Variants of an antibody Fv against a DUF433 domain-containing protein

The target is a DUF433 domain-containing protein from Halobacteria.

Target sequence: MSIIRDDDVLGGEPRIDGTRVGVRHVAARVIGGGQSPAQVADQFDVSLAEVYESLSHYYAHIEEMRELEQENEAAFERLRESSLKPKETVQ

Starting Fv, numbered sequentially along its heavy (H:) and light (L:) chains: VH: EVQLVQSGAEVKKPGESLKISCKGSGYSFRDFTIGWVRQMPGKGLEWMGIIKLRNSDTRYSPSFQGQVTISADKSITTAYLQWSSLKASDTAMYYCARVSGAYLLPYWGQGTLVTVSS VL: DIVMTQTPLSSPVTLGQPASISCRSSQSLLLFFGILELSWLQQRPGQPPRLLIYDVSYRDSGVPDRFSGSGAGTDFTLKISRVEAEDVGVYYCMQSMYLPATFGGGTKVEIK

All structures and binding outcomes here are computed predictions, not measurements, and only experiment could confirm them.

Step 1. L:S96I replaces a CDR-L3 serine whose backbone hydrogen-bonds to target R29. The variant ranks worse than the parent, the best design so far, which here is the starting Fv. It cannot be placed reliably on the target, so crowding by the branched isoleucine is only a possible explanation.

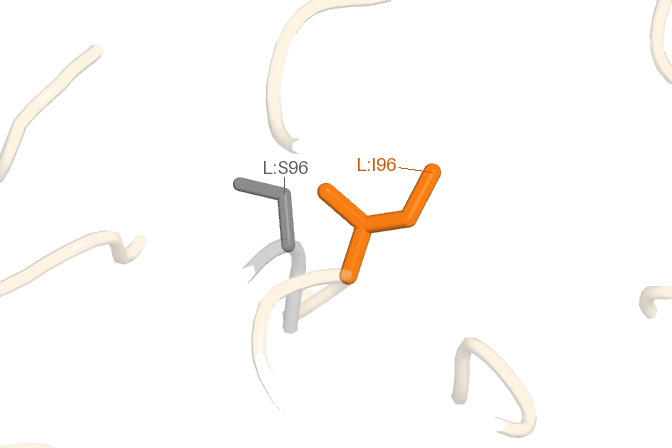
L:S96I, with the old side chain gray and the new one orange; target residues, blue in close-ups, are too distant to appear here. Here and below, any dashes link polar atoms that lie close in one sampled model; the text follows the consensus of the predictions, so the two can differ.

Step 2. H:R30G removes a CDR-H1 arginine that forms a salt bridge with target E50 and hydrogen-bonds to the backbone of D17 and G18. Predicted binding is essentially unchanged, and the parent stays. Glycine makes no lasting contact, and in a shifted pose H:F29 leaves target G18, T19 and R20. Gains at target D45, F44 and F76 may offset these losses.

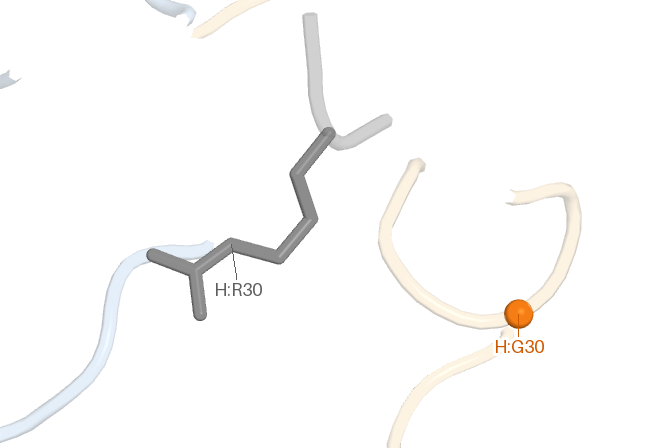
H:R30G, with the parent laid onto the new pose and no target residue near enough to draw.

Step 3. H:T33N changes the CDR-H1 threonine that hydrogen-bonds to target D45. The calculation disfavors the edit and yields no dependable pose. Asparagine can also donate a hydrogen bond, but its longer reach may not suit the spacing here.

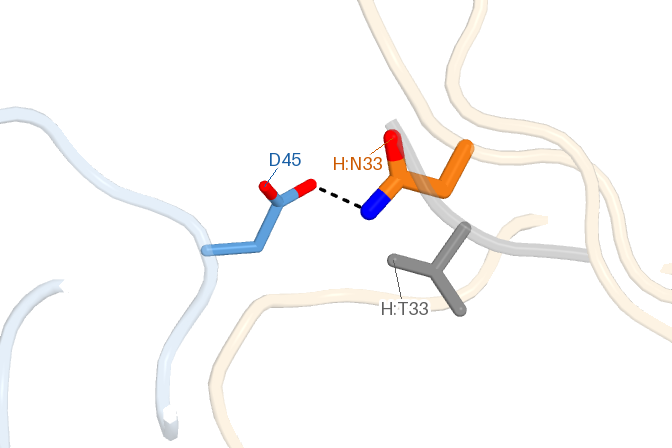
H:T33N beside target D45.

Step 4. H:R30G+H:P106R removes the arginine that engages target D17, G18 and E50, and replaces a CDR-H3 proline resting against target R20. The pair is predicted to bind far worse, and its pose is uncertain. Since H:R30G alone is neutral, suspicion falls on H:P106R, which would bring a long, positive side chain near the positive R20.

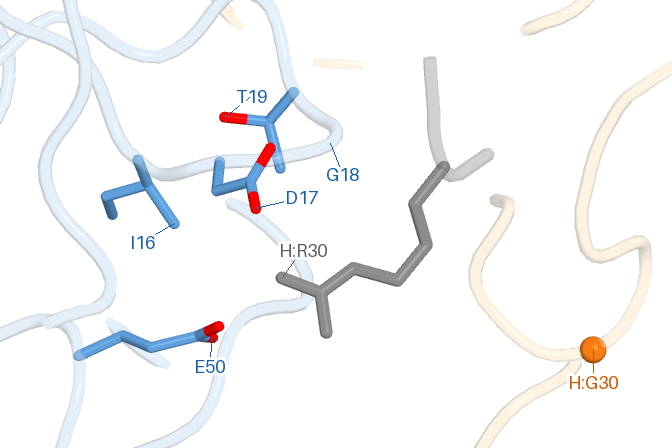
H:R30G laid onto the parent's pose, near target I16, D17, G18, T19 and E50.

Step 5. L:F33Y+L:D60Y alters a CDR-L1 phenylalanine nestled among target A27, A28, I31, G32, Y58 and E69, and a CDR-L2 aspartate paired with target R20. The result is a much poorer predicted binder with no trustworthy pose. A hydroxyl may be costly to bury in the largely nonpolar pocket, and tyrosine cannot replace a salt bridge, but these effects are not separated.

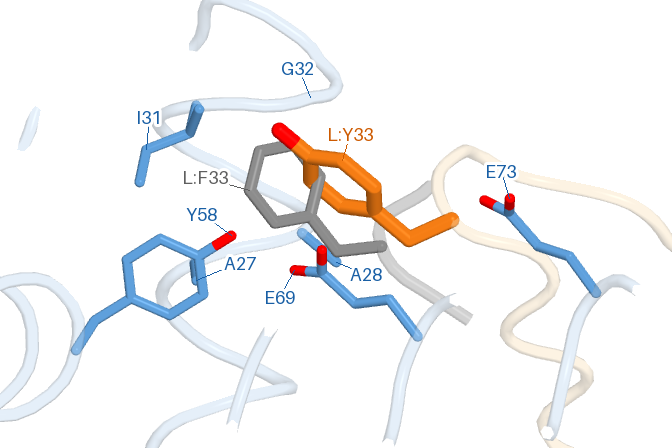
L:F33Y among target A27, A28, I31, G32, Y58, E69 and E73.

Step 6. H:A102N enlarges a CDR-H3 alanine that only grazes target R20, V21 and F44. This variant is favored by the calculation and becomes the parent. The asparagine lies against F44, and the pose shifts: H:K52 gains a salt bridge to target D45, while L:Y54 hydrogen-bonds to the target backbone at L10 and meets R20. H:F29 loses its contact with target G18, T19 and R20. The larger side chain probably fills spare room, although the benefit may come equally from the rearrangement.

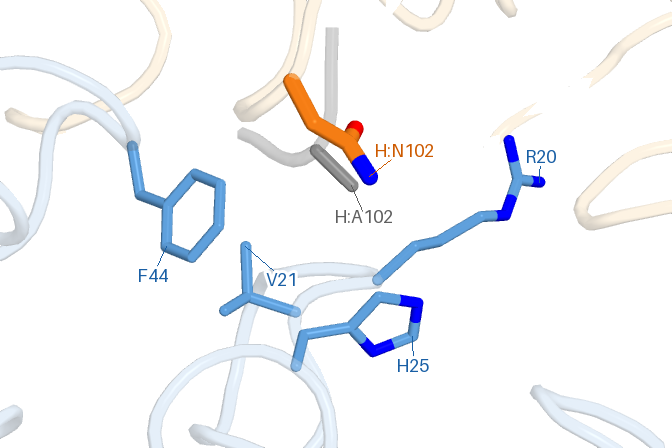
H:A102N with target R20, V21, H25 and F44.

Step 7. H:G101Y+H:N102T replaces a CDR-H3 glycine in glancing contact with target V21 and F44, along with the asparagine resting on F44. A far weaker binder is expected, and no reliable pose emerges. Tyrosine may overfill the space or distort a loop that needs glycine, and losing the asparagine may also matter.

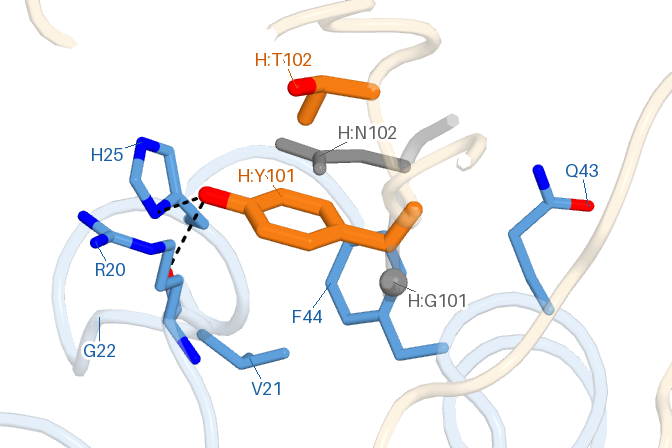
H:G101Y+H:N102T near target R20, V21, G22, H25, Q43 and F44.

Step 8. L:L30I+L:Y58L changes a CDR-L1 leucine touching target F76, and a CDR-L2 tyrosine that covers target L10 and G11 and hydrogen-bonds to E13. The combination ranks worse. Neither new residue holds a steady contact, and L:Y54 parts from target R20. Other light-chain residues reach target F76, L79 and R80, apparently without making up the loss.

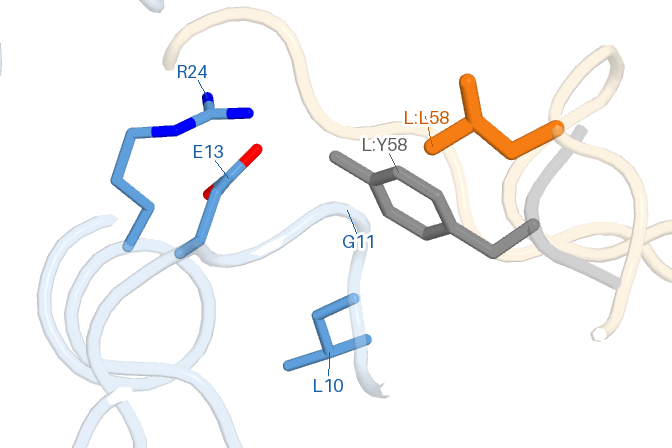
L:Y58L with target L10, G11, E13 and R24.

Step 9. H:P106W puts tryptophan in place of the CDR-H3 proline, which now only brushes target R20. The variant is predicted to bind worse. Tryptophan spreads over target G18, T19 and R20, and hydrogen bonds appear elsewhere, but L:Y54 loses R20 and L:Y58 loses target L10 and G11. The large ring seems to gain its contacts at the expense of more useful ones.

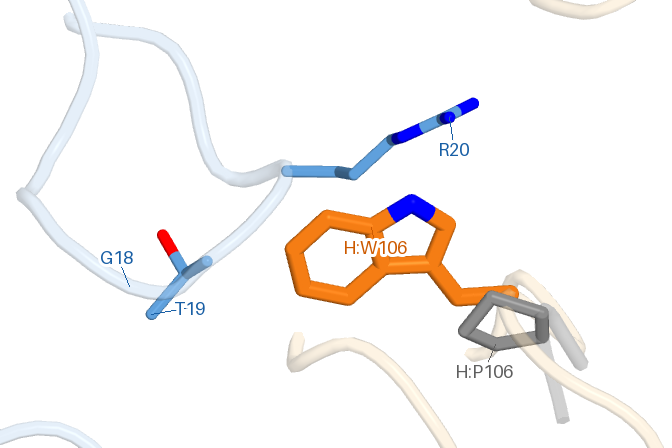
H:P106W beside target G18, T19 and R20.

Step 10. L:M97S shortens a CDR-L3 methionine that makes marginal contact with target R29. This gives a better predicted binder, which is carried forward as the parent. The backbone of L:S97 hydrogen-bonds to R29. Because the bond uses the main chain, the smaller side chain probably helps by letting the loop and the arginine approach each other.

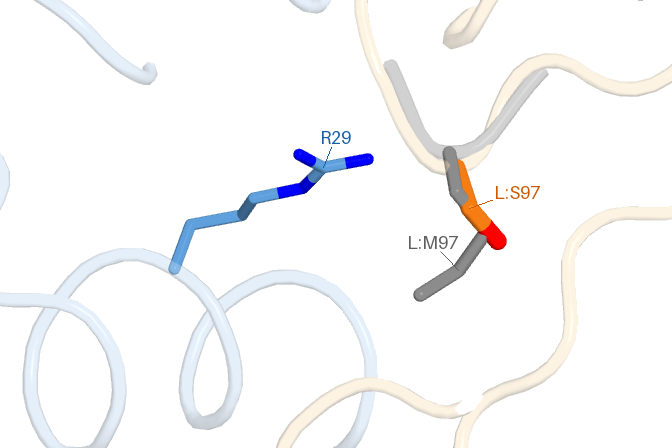
L:M97S beside target R29.

Step 11. L:Y58I replaces only the tyrosine that contacts target L10, G11 and E13. The edit is disfavored by the calculation. Isoleucine still touches L10 but gives up G11 and the hydrogen bond to E13, suggesting that a branched aliphatic group covers this loop less well than a flat ring.

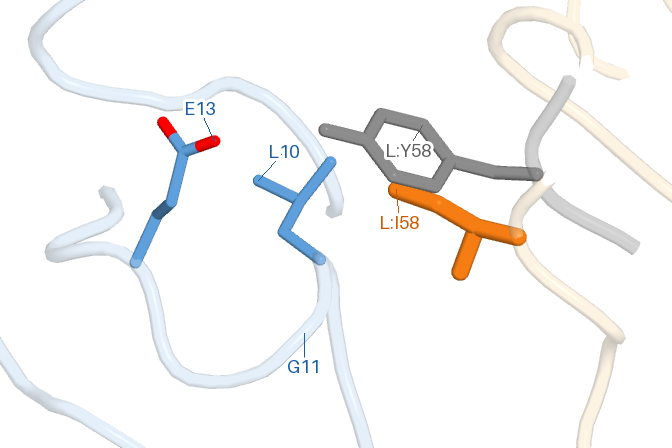
L:Y58I with target L10, G11 and E13.

Step 12. L:Y58W exchanges the same tyrosine, lying over target L10 and G11 and bonded to E13, for tryptophan. It ranks about level with the parent, which is retained. Tryptophan keeps L10 and G11 without the bond to E13. Taken with the isoleucine result, this suggests that aromatic coverage matters more than the hydroxyl.

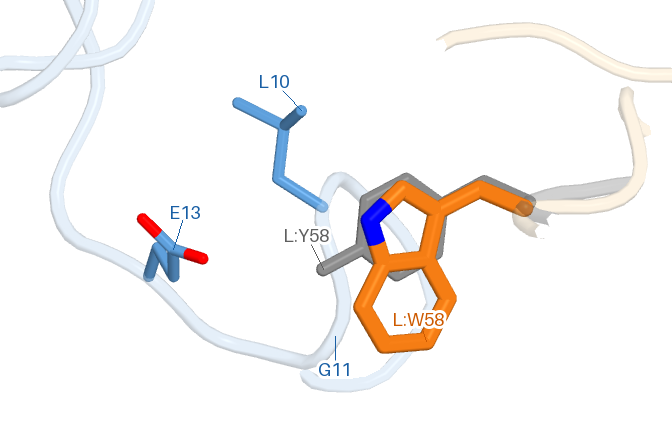
L:Y58W with target L10, G11 and E13.

Step 13. H:F32S+L:G34L changes a CDR-H1 phenylalanine at the fringe of target D45, and a CDR-L1 glycine whose backbone hydrogen-bonds to target N72. The variant is expected to be a weaker binder. Serine remains peripheral, while leucine leans on N72 without the hydrogen bond. A close approach of like charges, H:D57 and target D42, also disappears. The cost could lie in lost glycine flexibility or in lost support for CDR-H1.

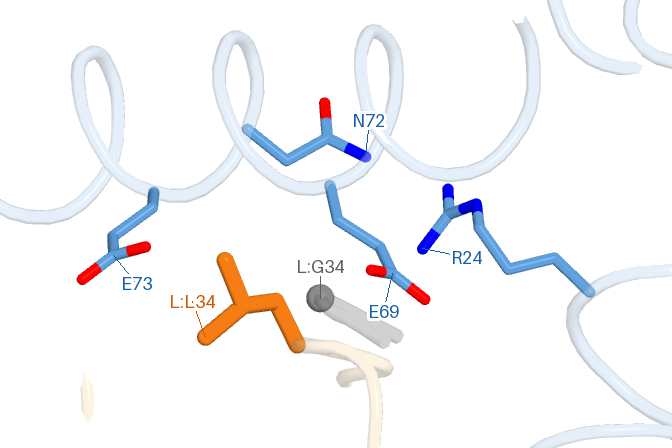
L:G34L near target R24, E69, N72 and E73.

Step 14. L:F32Y adds a hydroxyl to a CDR-L1 ring lying across target G32 and G33. The calculation shows no clear preference, so the parent keeps phenylalanine. Tyrosine covers the same glycines, and L:L30 gains contact with target F76. The ring presumably does the work in either residue.

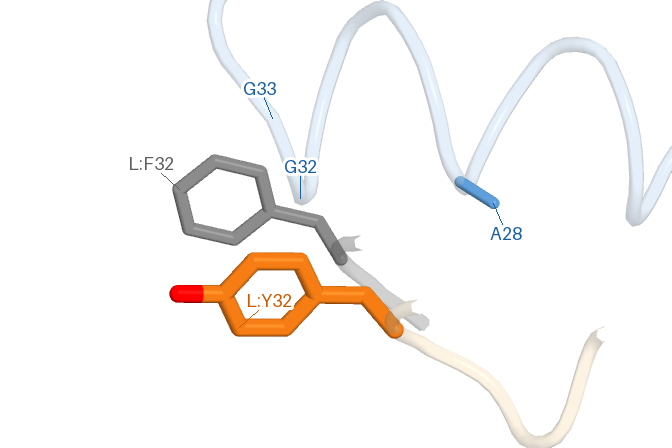
L:F32Y with target A28, G32 and G33.

Step 15. H:S100D+H:P106D places aspartates in CDR-H3, replacing a serine with no persistent target contact and the proline that skims target R20. The pair is predicted to bind better and becomes the parent. H:D100 sits against target T19 and R20, forming a salt bridge with the arginine and a hydrogen bond to its backbone, while H:D106 stays marginal. H:F29 gains target D17, and H:K52 trades its salt bridge to target D45 for simple contact. Charge pairing by H:D100 is a plausible reason, though neither edit is tested alone.

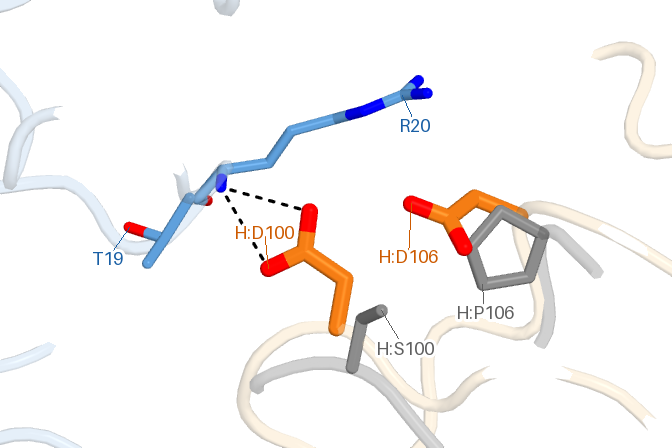
H:S100D+H:P106D beside target T19 and R20.

Step 16. H:R30H+L:E37W replaces the arginine spanning target D17, G18, T19 and E50, and a CDR-L1 glutamate that touches target H25 and forms a salt bridge with R29. This variant ranks far worse and has no dependable pose. The earlier tolerance of H:R30G points toward L:E37W, which removes a charge and adds bulk, but histidine may carry its own penalty.

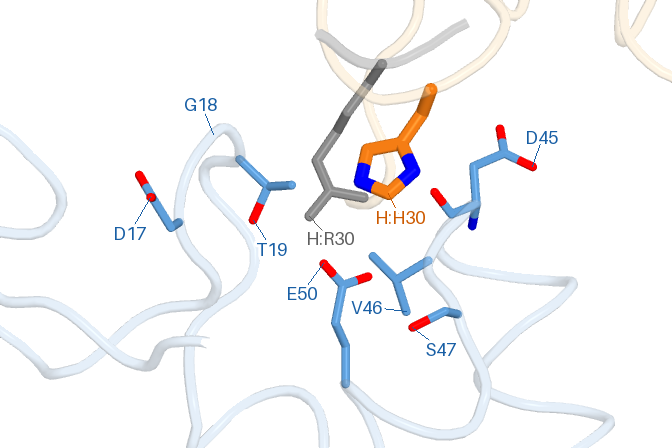
H:R30H near target D17, G18, T19, D45 and E50.

The best design overall is the parent from step 15. It carries H:S100D+H:A102N+H:P106D+L:M97S and is predicted to bind far better than the starting Fv.

Final sequence: VH: EVQLVQSGAEVKKPGESLKISCKGSGYSFRDFTIGWVRQMPGKGLEWMGIIKLRNSDTRYSPSFQGQVTISADKSITTAYLQWSSLKASDTAMYYCARVDGNYLLDYWGQGTLVTVSS VL: DIVMTQTPLSSPVTLGQPASISCRSSQSLLLFFGILELSWLQQRPGQPPRLLIYDVSYRDSGVPDRFSGSGAGTDFTLKISRVEAEDVGVYYCMQSSYLPATFGGGTKVEIK

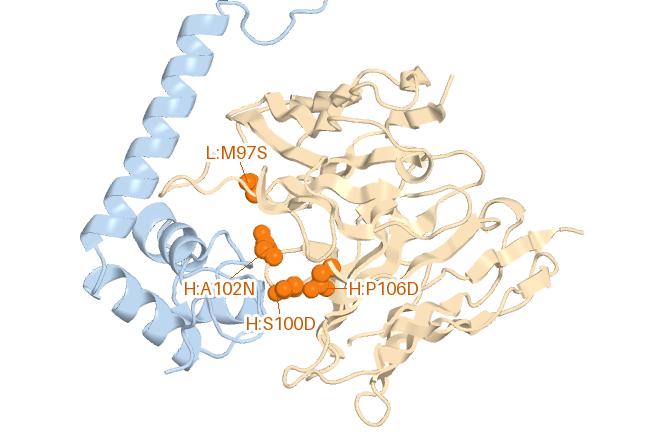
The final complex, with the target pale blue, the binder pale orange and the side chains that differ from the start as orange spheres.

Against this target, the predictions favor complementary charges. Target R20 is met by the acidic H:D100 and L:D60, and target R29 by L:E37 and the backbone of a small residue, L:S97. The acidic target residues D42 and D45 face H:K52, H:R54 and H:R59, with the short hydroxyl-bearing H:T33 bonding to D45. Nearby, asparagine is preferred to alanine at H:102, where it rests on target F44 and, in the final model, hydrogen-bonds to Q43. A salt bridge is not always essential, as the tolerated removal of H:R30 shows.

The modelled nonpolar contacts center on light-chain rings: L:F33 in the pocket around target A27 and I31, phenylalanine or tyrosine at L:32, and tyrosine or tryptophan at L:58. The predictions argue against isoleucine at L:58 or L:96, asparagine at H:33 and tryptophan at H:106. With less certainty, since the evidence comes from paired edits, they also discourage positive charge near target R20, bulk in place of H:G101 or L:G34, a hydroxyl on L:F33, and loss of the acids L:E37 and L:D60.